# Minibinder mutants against an anti-sigma factor antagonist

The target is an anti-sigma factor antagonist: MDLTLATRDADGKTIVAVGGEIDVYTAPKLRDKITELVAAGVYDLVIDMEAVEFLDSTGLGVLVGGLKKVRAHDGSLHLVCTQDRLLKIFRITGLAKVFVIHQSADDALAAT

The starting binder is: MKLFTDEQVEELFKELEKYEGQPKEVGKKLIEFLGRLKIKLNKEDLKEAYEIIEDMPEEDVKDFIDGLLDEIEKNR

Co-folded model of the target and the binder:
Amino acid sequence: MDLTLATRDADGKTIVAVGGEIDVYTAPKLRDKITELVAAGVYDLVIDMEAVEFLDSTGLGVLVGGLKKVRAHDGSLHLVCTQDRLLKIFRITGLAKVFVIHQSADDALAAT
Amino acid sequence: MKLFTDEQVEELFKELEKYEGQPKEVGKKLIEFLGRLKIKLNKEDLKEAYEIIEDMPEEDVKDFIDGLLDEIEKNR
């Protein structure tokens, strides 16, 4: 399955809605999008993963790399994810403590 | 909020010196540190987490390590 990326601005943050599979073949597209946004001065990101069907270690690397990029500019990268199998991956790797994970985009936008 | 003592973090960094040049081993030690002190992972979860780091592309492992180290430093 291919990767879909859609961006929208809301409340001073940019939401990147990700759908499909994030793996070695598709993760570069997400990495490039995050790099593009940061280069354009966008430092407050929400990665909406509700349509993500698969996530591997390559995808985790892209998310952590993105967090590092925005934090270098005093920004933020929050996640939207309710899928138990993905949440387990974040928990067992320790990343559930590293990322702020919301149950909805509205919750992520309300966070300051 | 202080989640780690300075002594715990110092001991962690001494342990990490043993794995200079082995970033995936460093990642495993960081997962173990967080799992033992904060998350209380069972053996099967820890094994699964180790497999995730082993499968991670080498170029991404540094960012993963940095993410965990930054979180540890923020909470010491």
């Amino acid at each position: 399955m291919d990767l879909t990326l859609a961006t929208r601005d809301a409340d001073g943050k940019t939401i990147v809605a990700v759908g499909g599979e994030i793996d070695v073949y598709t993760a570069p597209k997400l990495r490039d999008k995050i790099t593009e946004l940061v280069a354009a001065g966008v430092y407050d990101l929400v990665i909406d993963m509700e349509a993500v069907e698969f996530l591997d270690s390559t995808g985790l690397g892209v998310l952590v790399g993105g967090l590092k990029k925005v934090r270098a500019h005093d920004g933020s990268l929050h996640l939207v994810c309710t899928q138990d199998r993905l949440l387990k991956i974040f928990r067992i790797t320790g990343l559930a403590k590293v990322f702020v994970i919301h149950q909805s985009a509205d919750d992520a936008l309300a966070a300051t | 909020m202080k989640l780690f003592t300075d002594e715990q973090v110092e001991e962690l960094f001494k342990e990490l010196e043993k794995y200079e040049g082995q970033p995936k081993e460093v990642g495993k030690k960081l997962i173990e540190f967080l799992g033992r002190l904060k998350i209380k992972l069972n053996k099967e979860d820890l094994k699964e987490a180790y497999e995730i780091i082993e499968d991670m592309p080498e170029e991404d492992v540094k960012d993963f390590i940095d993410g965990l180290l930054d979180e540890i430093e923020k909470n010491r």

Every structure and every effect on binding below comes from computational prediction, not from measurement.

## 1. Met56Asn

With Met56Asn installed, the binder is predicted to be far inferior to the starting design, our first incumbent. Met56, in a binder loop, rests against target Ser57 and shares a backbone hydrogen bond with it. The mutant cannot be placed reliably on the target, so the small polar amide may be a poor substitute for methionine's packing.

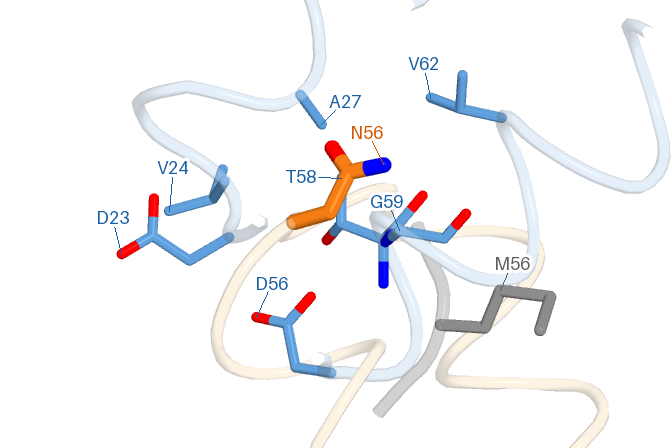
Met56Asn laid onto the incumbent's pose, with the old side chain gray, the new one orange, and target residues including Asp56, Thr58 and Val62 blue. Dashes in these pictures mark polar contacts in a single prediction; the text counts only contacts that most of the models share.

## 2. Met56Leu

If the binder takes on Met56Leu, its predicted engagement with the target is severely impaired. Again no dependable pose emerges. Leucine keeps the hydrophobicity, which suggests that methionine's length or unbranched flexibility also matters beside target Ser57.

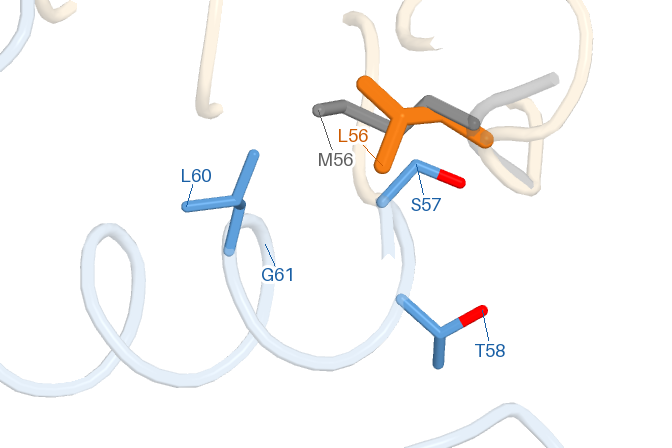
Met56Leu with target Ser57, Thr58, Leu60 and Gly61.

## 3. Asp63Met

In terms of modelled binding, Asp63Met makes the binder far inferior to the incumbent. Asp63, on binder helix 4, lies against target Val64 and Gly65 and forms a salt bridge with Lys68. Methionine cannot pair with that charge, which may be why the mutant finds no clear binding position.

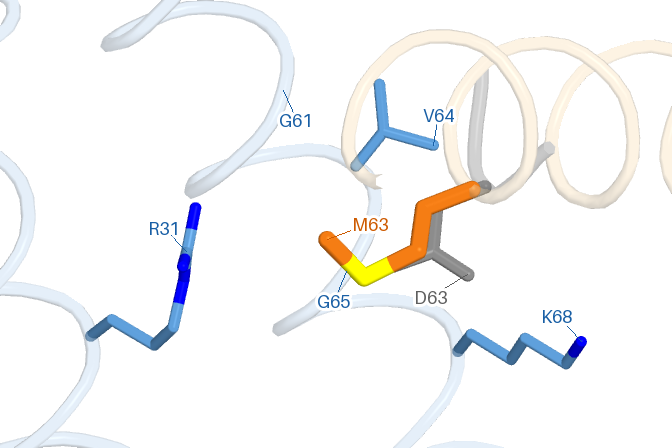
Asp63Met with target Val64, Gly65 and Lys68.

## 4. Glu71Lys

With Glu71Lys in place, expect a much weaker binder. Glu71, further along helix 4, touches target Lys97 and Val98, whereas the mutant's placement is uncertain. Repulsion from target Lys97 and nearby Arg71 is a plausible cause.

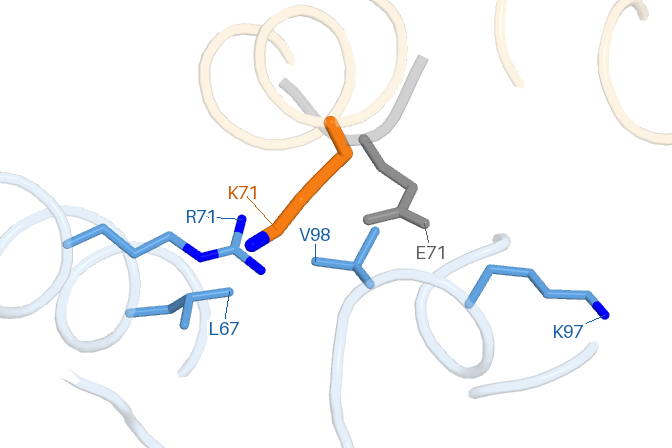
Glu71Lys laid onto the incumbent's pose, with target Arg71, Lys97 and Val98.

## 5. Asp55Asn

If the binder takes on Asp55Asn, its engagement is predicted to be enhanced, and this mutant becomes the incumbent. At the end of helix 3, either residue makes a backbone hydrogen bond with target Ser57, while binder Met56 stops packing against that serine. These contacts do not explain the gain.

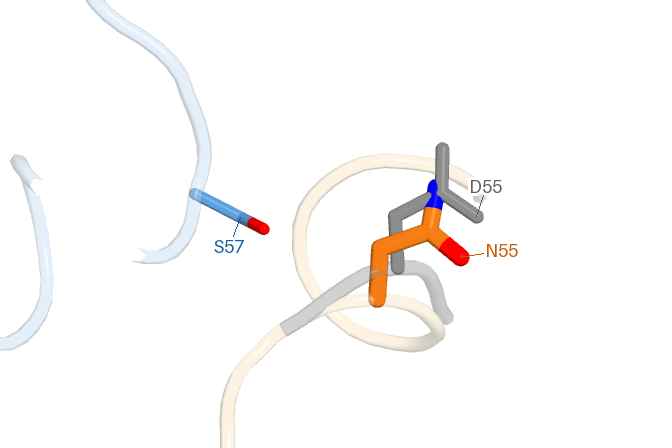
Asp55Asn with target Ser57.

## 6. Pro57Leu/Asp63Gln

For computed binding, Pro57Leu/Asp63Gln leaves the binder inferior to the incumbent. Loop residue Pro57 sits against target Thr58, which leucine only grazes. Gln63 keeps target Gly65 but gives up Val64 and the Lys68 salt bridge, while binder Met56 picks up target Ser57 and Leu60. Either mutation could be responsible.

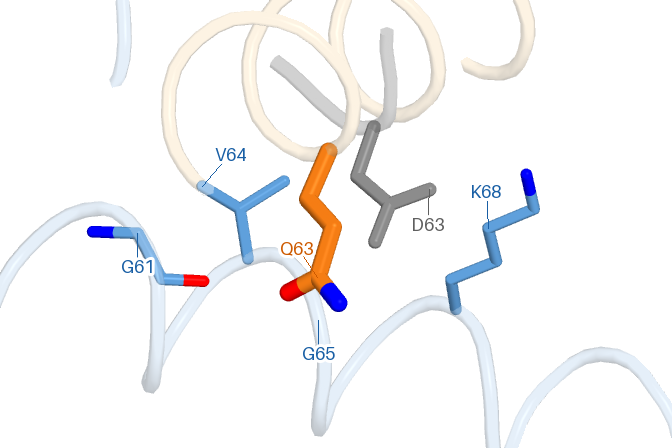
Asp63Gln with target Val64, Gly65 and Lys68.

## 7. Glu71Phe

With Glu71Phe installed, the binder is predicted to be far inferior. In this incumbent Glu71 touches only target Lys97, and the ring adds Val98. Binder Met56 and Asp66 also gain packing on target Ser57 and Lys68, respectively. The added contacts leave the drop unexplained.

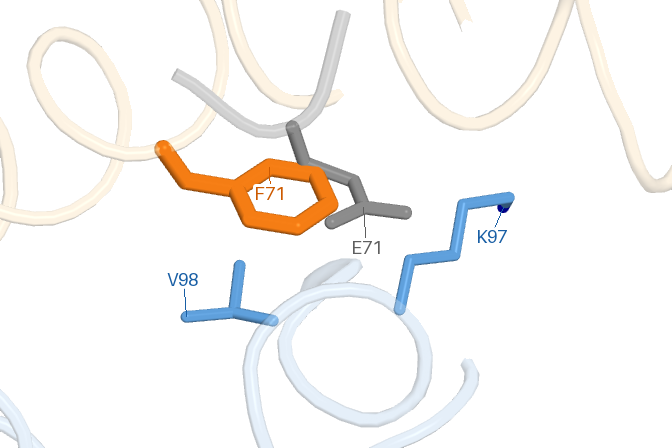
Glu71Phe with target Lys97 and Val98.

## 8. Asp63Leu

Give the binder Asp63Leu and its modelled engagement is badly impaired. Aspartate's contacts with target Val64, Gly65 and Lys68 give way to an unresolved pose. Methionine, glutamine and leucine all remove the charge, so the Lys68 salt bridge looks important, although glutamine is not tested alone.

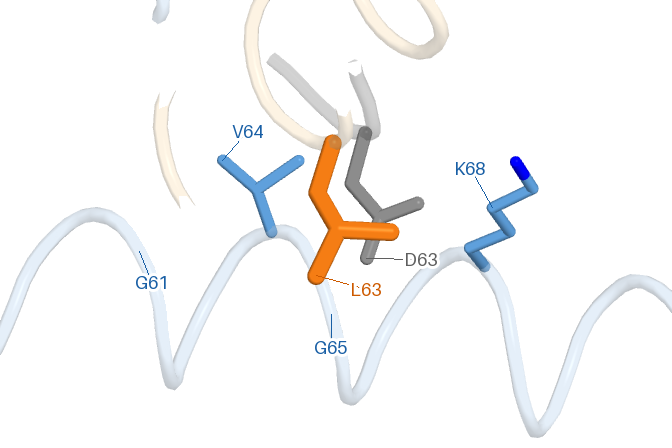
Asp63Leu with target Gly61, Val64, Gly65 and Lys68.

## 9. Gly67Leu

In terms of predicted binding, Gly67Leu makes the binder far superior, and it takes over as incumbent. Glycine on helix 4 hardly reaches target Val98, but leucine nestles against the target's Val64, Leu67, Arg71 and Val98. It probably covers a largely hydrophobic patch that glycine leaves bare, and it may steady the helix too.

The neighbours adjust as well. The backbone hydrogen bond to target Ser57 passes from binder Asn55 to Ile52, Met56 settles on target Leu60 and Gly61, and Asp63 loses its packing on target Val64 and Gly65.

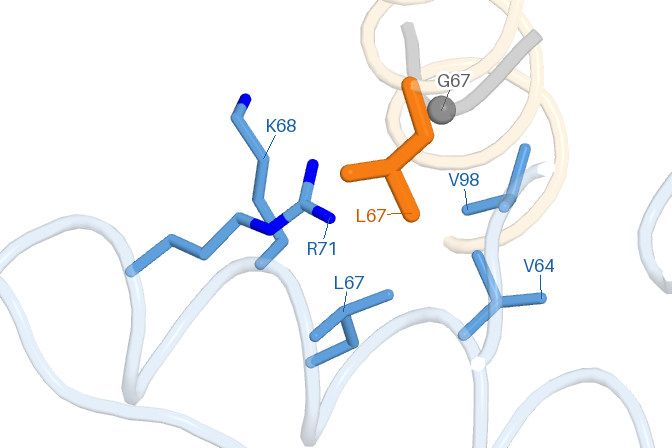
Gly67Leu with target Val64, Leu67, Arg71 and Val98.

## 10. Glu48Asn

With Glu48Asn installed, the binder is computed to be about equivalent, so the incumbent stays. Glu48, on helix 3, pairs with target Lys88 and leans on Ile92. Asparagine loses the salt bridge and most of that packing. Binder Asp45 also pairs with Lys88, perhaps making this bridge dispensable.

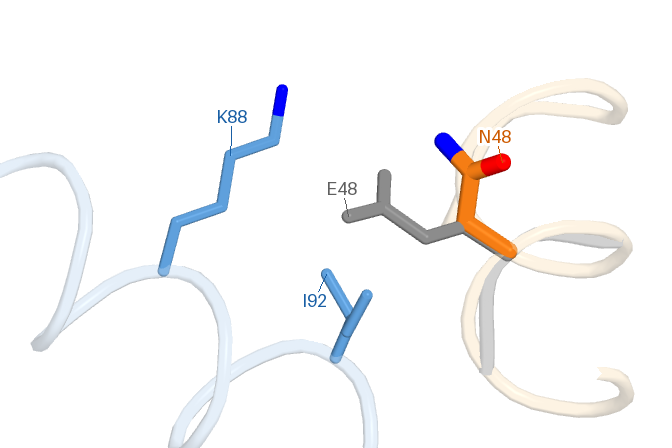
Glu48Asn with target Lys88 and Ile92.

## 11. Asp45Glu

If the binder takes on Asp45Glu, its engagement is expected to be preserved, and the incumbent is unchanged. The longer acid on helix 3 still touches target Ile92 but switches its salt bridge from Lys88 to Arg91, apparently an even trade.

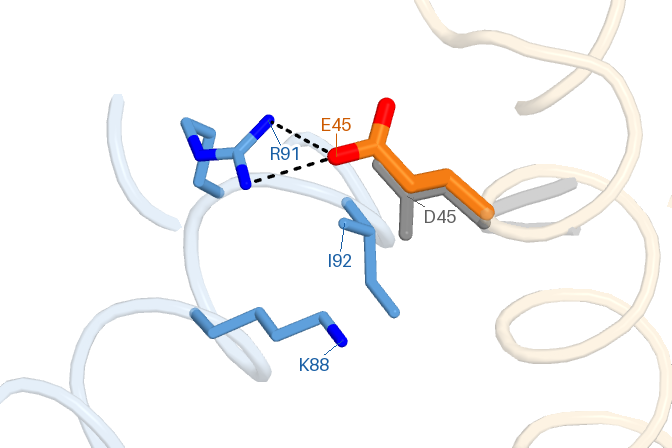
Asp45Glu with target Lys88, Arg91 and Ile92.

## 12. Asp66Glu

For modelled binding, Asp66Glu puts the binder on par with the incumbent and is not kept. Either acid on helix 4 lies against target Lys68 and forms a salt bridge with it. The flexible lysine probably accommodates the extra length. Binder Lys38 also loses contact with target Lys97.

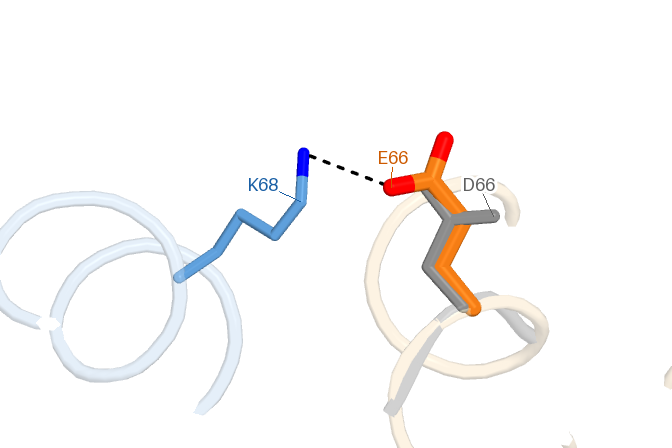
Asp66Glu with target Lys68.

## 13. Lys38Ala

With Lys38Ala installed, the binder is predicted to be superior and becomes the incumbent. Lys38, on helix 2, presses against target Lys97, bringing like charges together. Alanine scarcely reaches it, so relief of repulsion is the likely benefit. Binder Asp45 also gains a salt bridge with target Arg91.

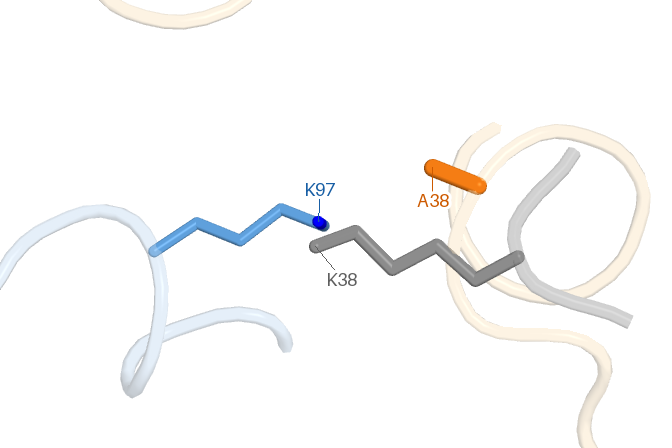
Lys38Ala with target Lys97.

## 14. Leu34His

If the binder takes on Leu34His, its computed engagement is roughly preserved, and the incumbent holds. Leucine on helix 2 only brushes target Gly94, while histidine meets Lys97. Binder Ile39 gains target Arg91 but Ile31 loses target Thr93, so the changes may cancel.

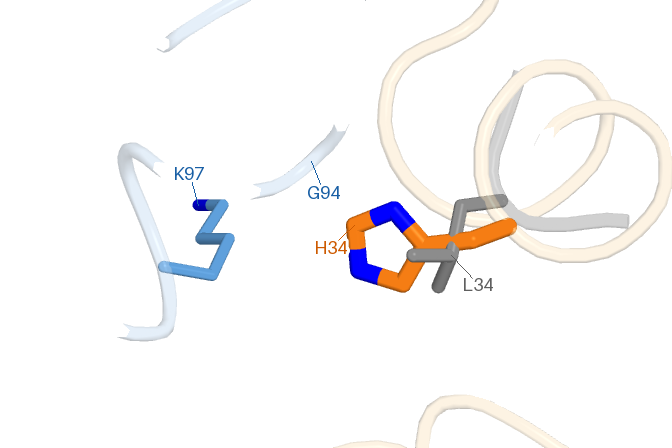
Leu34His with target Gly94 and Lys97.

## 15. Asp45Glu/Glu71Phe

In terms of predicted binding, Asp45Glu/Glu71Phe makes the binder superior to the incumbent, and both mutations carry forward. Glu45 keeps target Arg91 and Ile92 but drops the Lys88 bridge. Phe71 keeps target Lys97 but loses Val98, and binder Lys74 is no longer close to the like-charged target Arg71.

On earlier incumbents, Asp45Glu alone is neutral and Glu71Phe alone is very harmful. The pairing or the changed background could account for the difference, so neither mutation can take the credit.

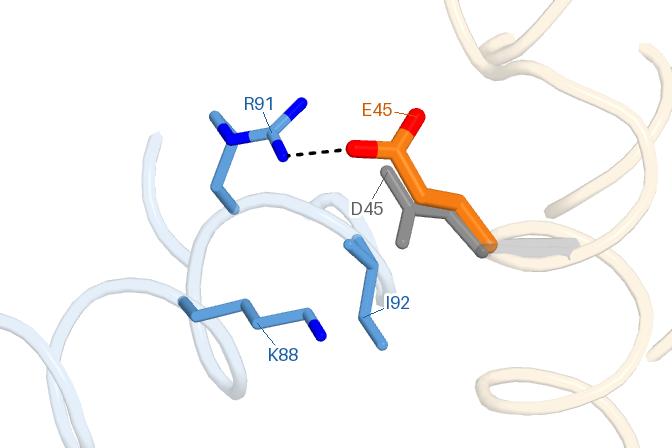
Asp45Glu, from the double mutant, with target Lys88, Arg91 and Ile92.

## 16. Ala38Tyr/Phe71Asn

With Ala38Tyr/Phe71Asn in place, expect an inferior binder. Tyr38 packs against target Lys97, which alanine only skims, while Asn71 trades the ring's packing on that lysine for a hydrogen bond to its backbone. Crowding at 38 or lost packing at 71 might be the cost, but this mutant cannot separate them.

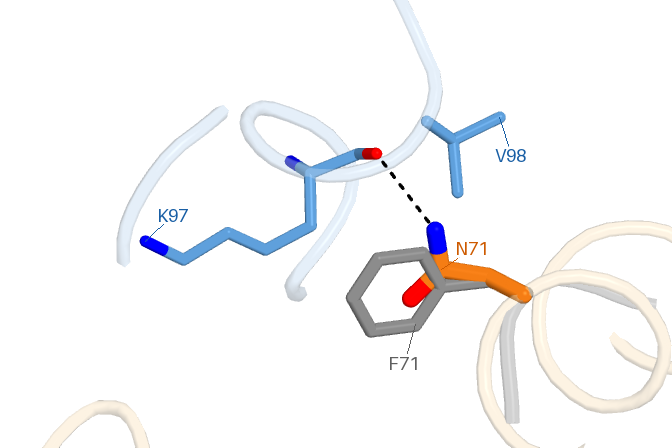
Phe71Asn with target Lys97 and Val98.

## 17. Leu41Tyr

If the binder takes on Leu41Tyr, its modelled engagement is impaired. Loop residue Leu41 rests on target Ile92, whereas tyrosine makes only glancing contact with Arg91 and Ile92. Binder Pro57 also loses target Thr58, hinting that the bulky ring disturbs the wider fit.

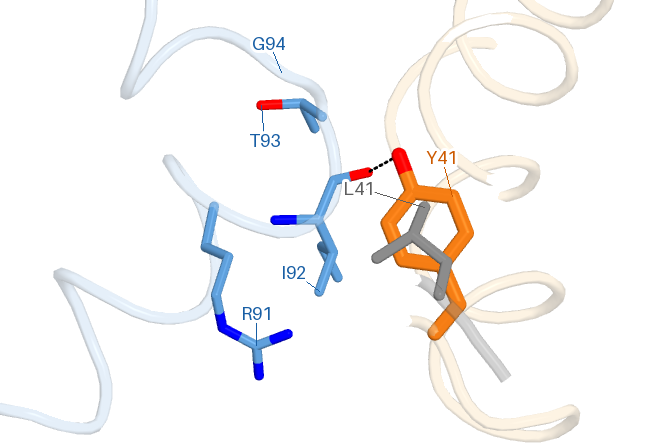
Leu41Tyr with target Arg91, Ile92, Thr93 and Gly94.

## 18. Ile39Arg

For computed binding, Ile39Arg leaves the binder inferior to the incumbent. Ile39, in the same loop, lightly touches target Arg91, Gly94 and Lys97, while arginine holds no consistent contact. The two basic target residues may repel it.

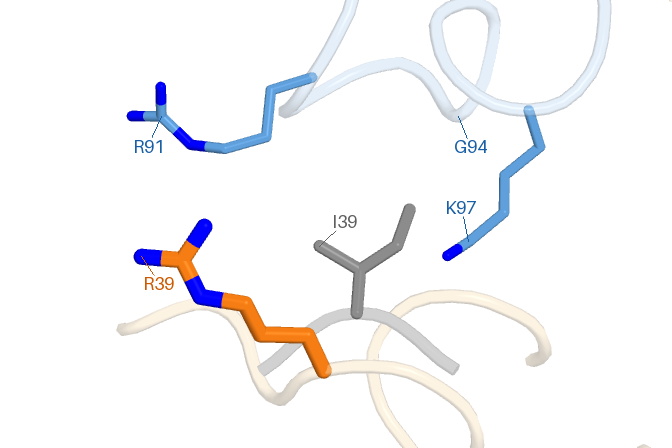
Ile39Arg with target Arg91, Gly94 and Lys97.

## What this target wants

The best design carries Lys38Ala/Asp45Glu/Asp55Asn/Gly67Leu/Glu71Phe. It is predicted to bind far better than the start, with a confidently modelled interface.

Its sequence is: MKLFTDEQVEELFKELEKYEGQPKEVGKKLIEFLGRLAIKLNKEELKEAYEIIENMPEEDVKDFIDLLLDFIEKNR

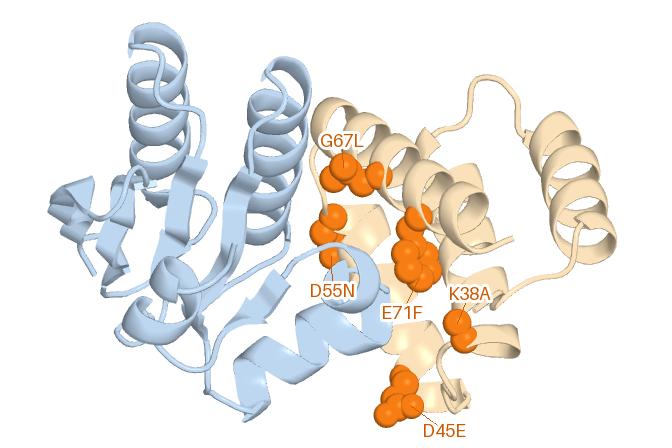
The final complex, with the target pale blue, the binder pale orange, and side chains that differ from the start as orange spheres.

The predictions favor hydrophobic packing flanked by acids. Leucine at binder position 67, covering target Val64, Leu67 and Val98, brings the largest gain. They also favor methionine at 56, leucine at 41, and asparagine over aspartate at 55. Binder Ile31, Ala49, Ile52 and Phe64 cover the target's Ile92, Thr93 and Leu95, though no mutant tests them.

Among the binder's acids, Asp63 facing target Lys68 is the one to keep. Positions 45 and 66 accept either acid, and 48 tolerates asparagine. Near target Lys97, the predictions favor a small neutral residue at 38, while phenylalanine at 71 is favored only alongside Glu45 in the later background.

They disfavor positive charge at binder positions 38, 39 and 71, tyrosine at 41, asparagine or leucine at 56, and the uncharged replacements tried at 63.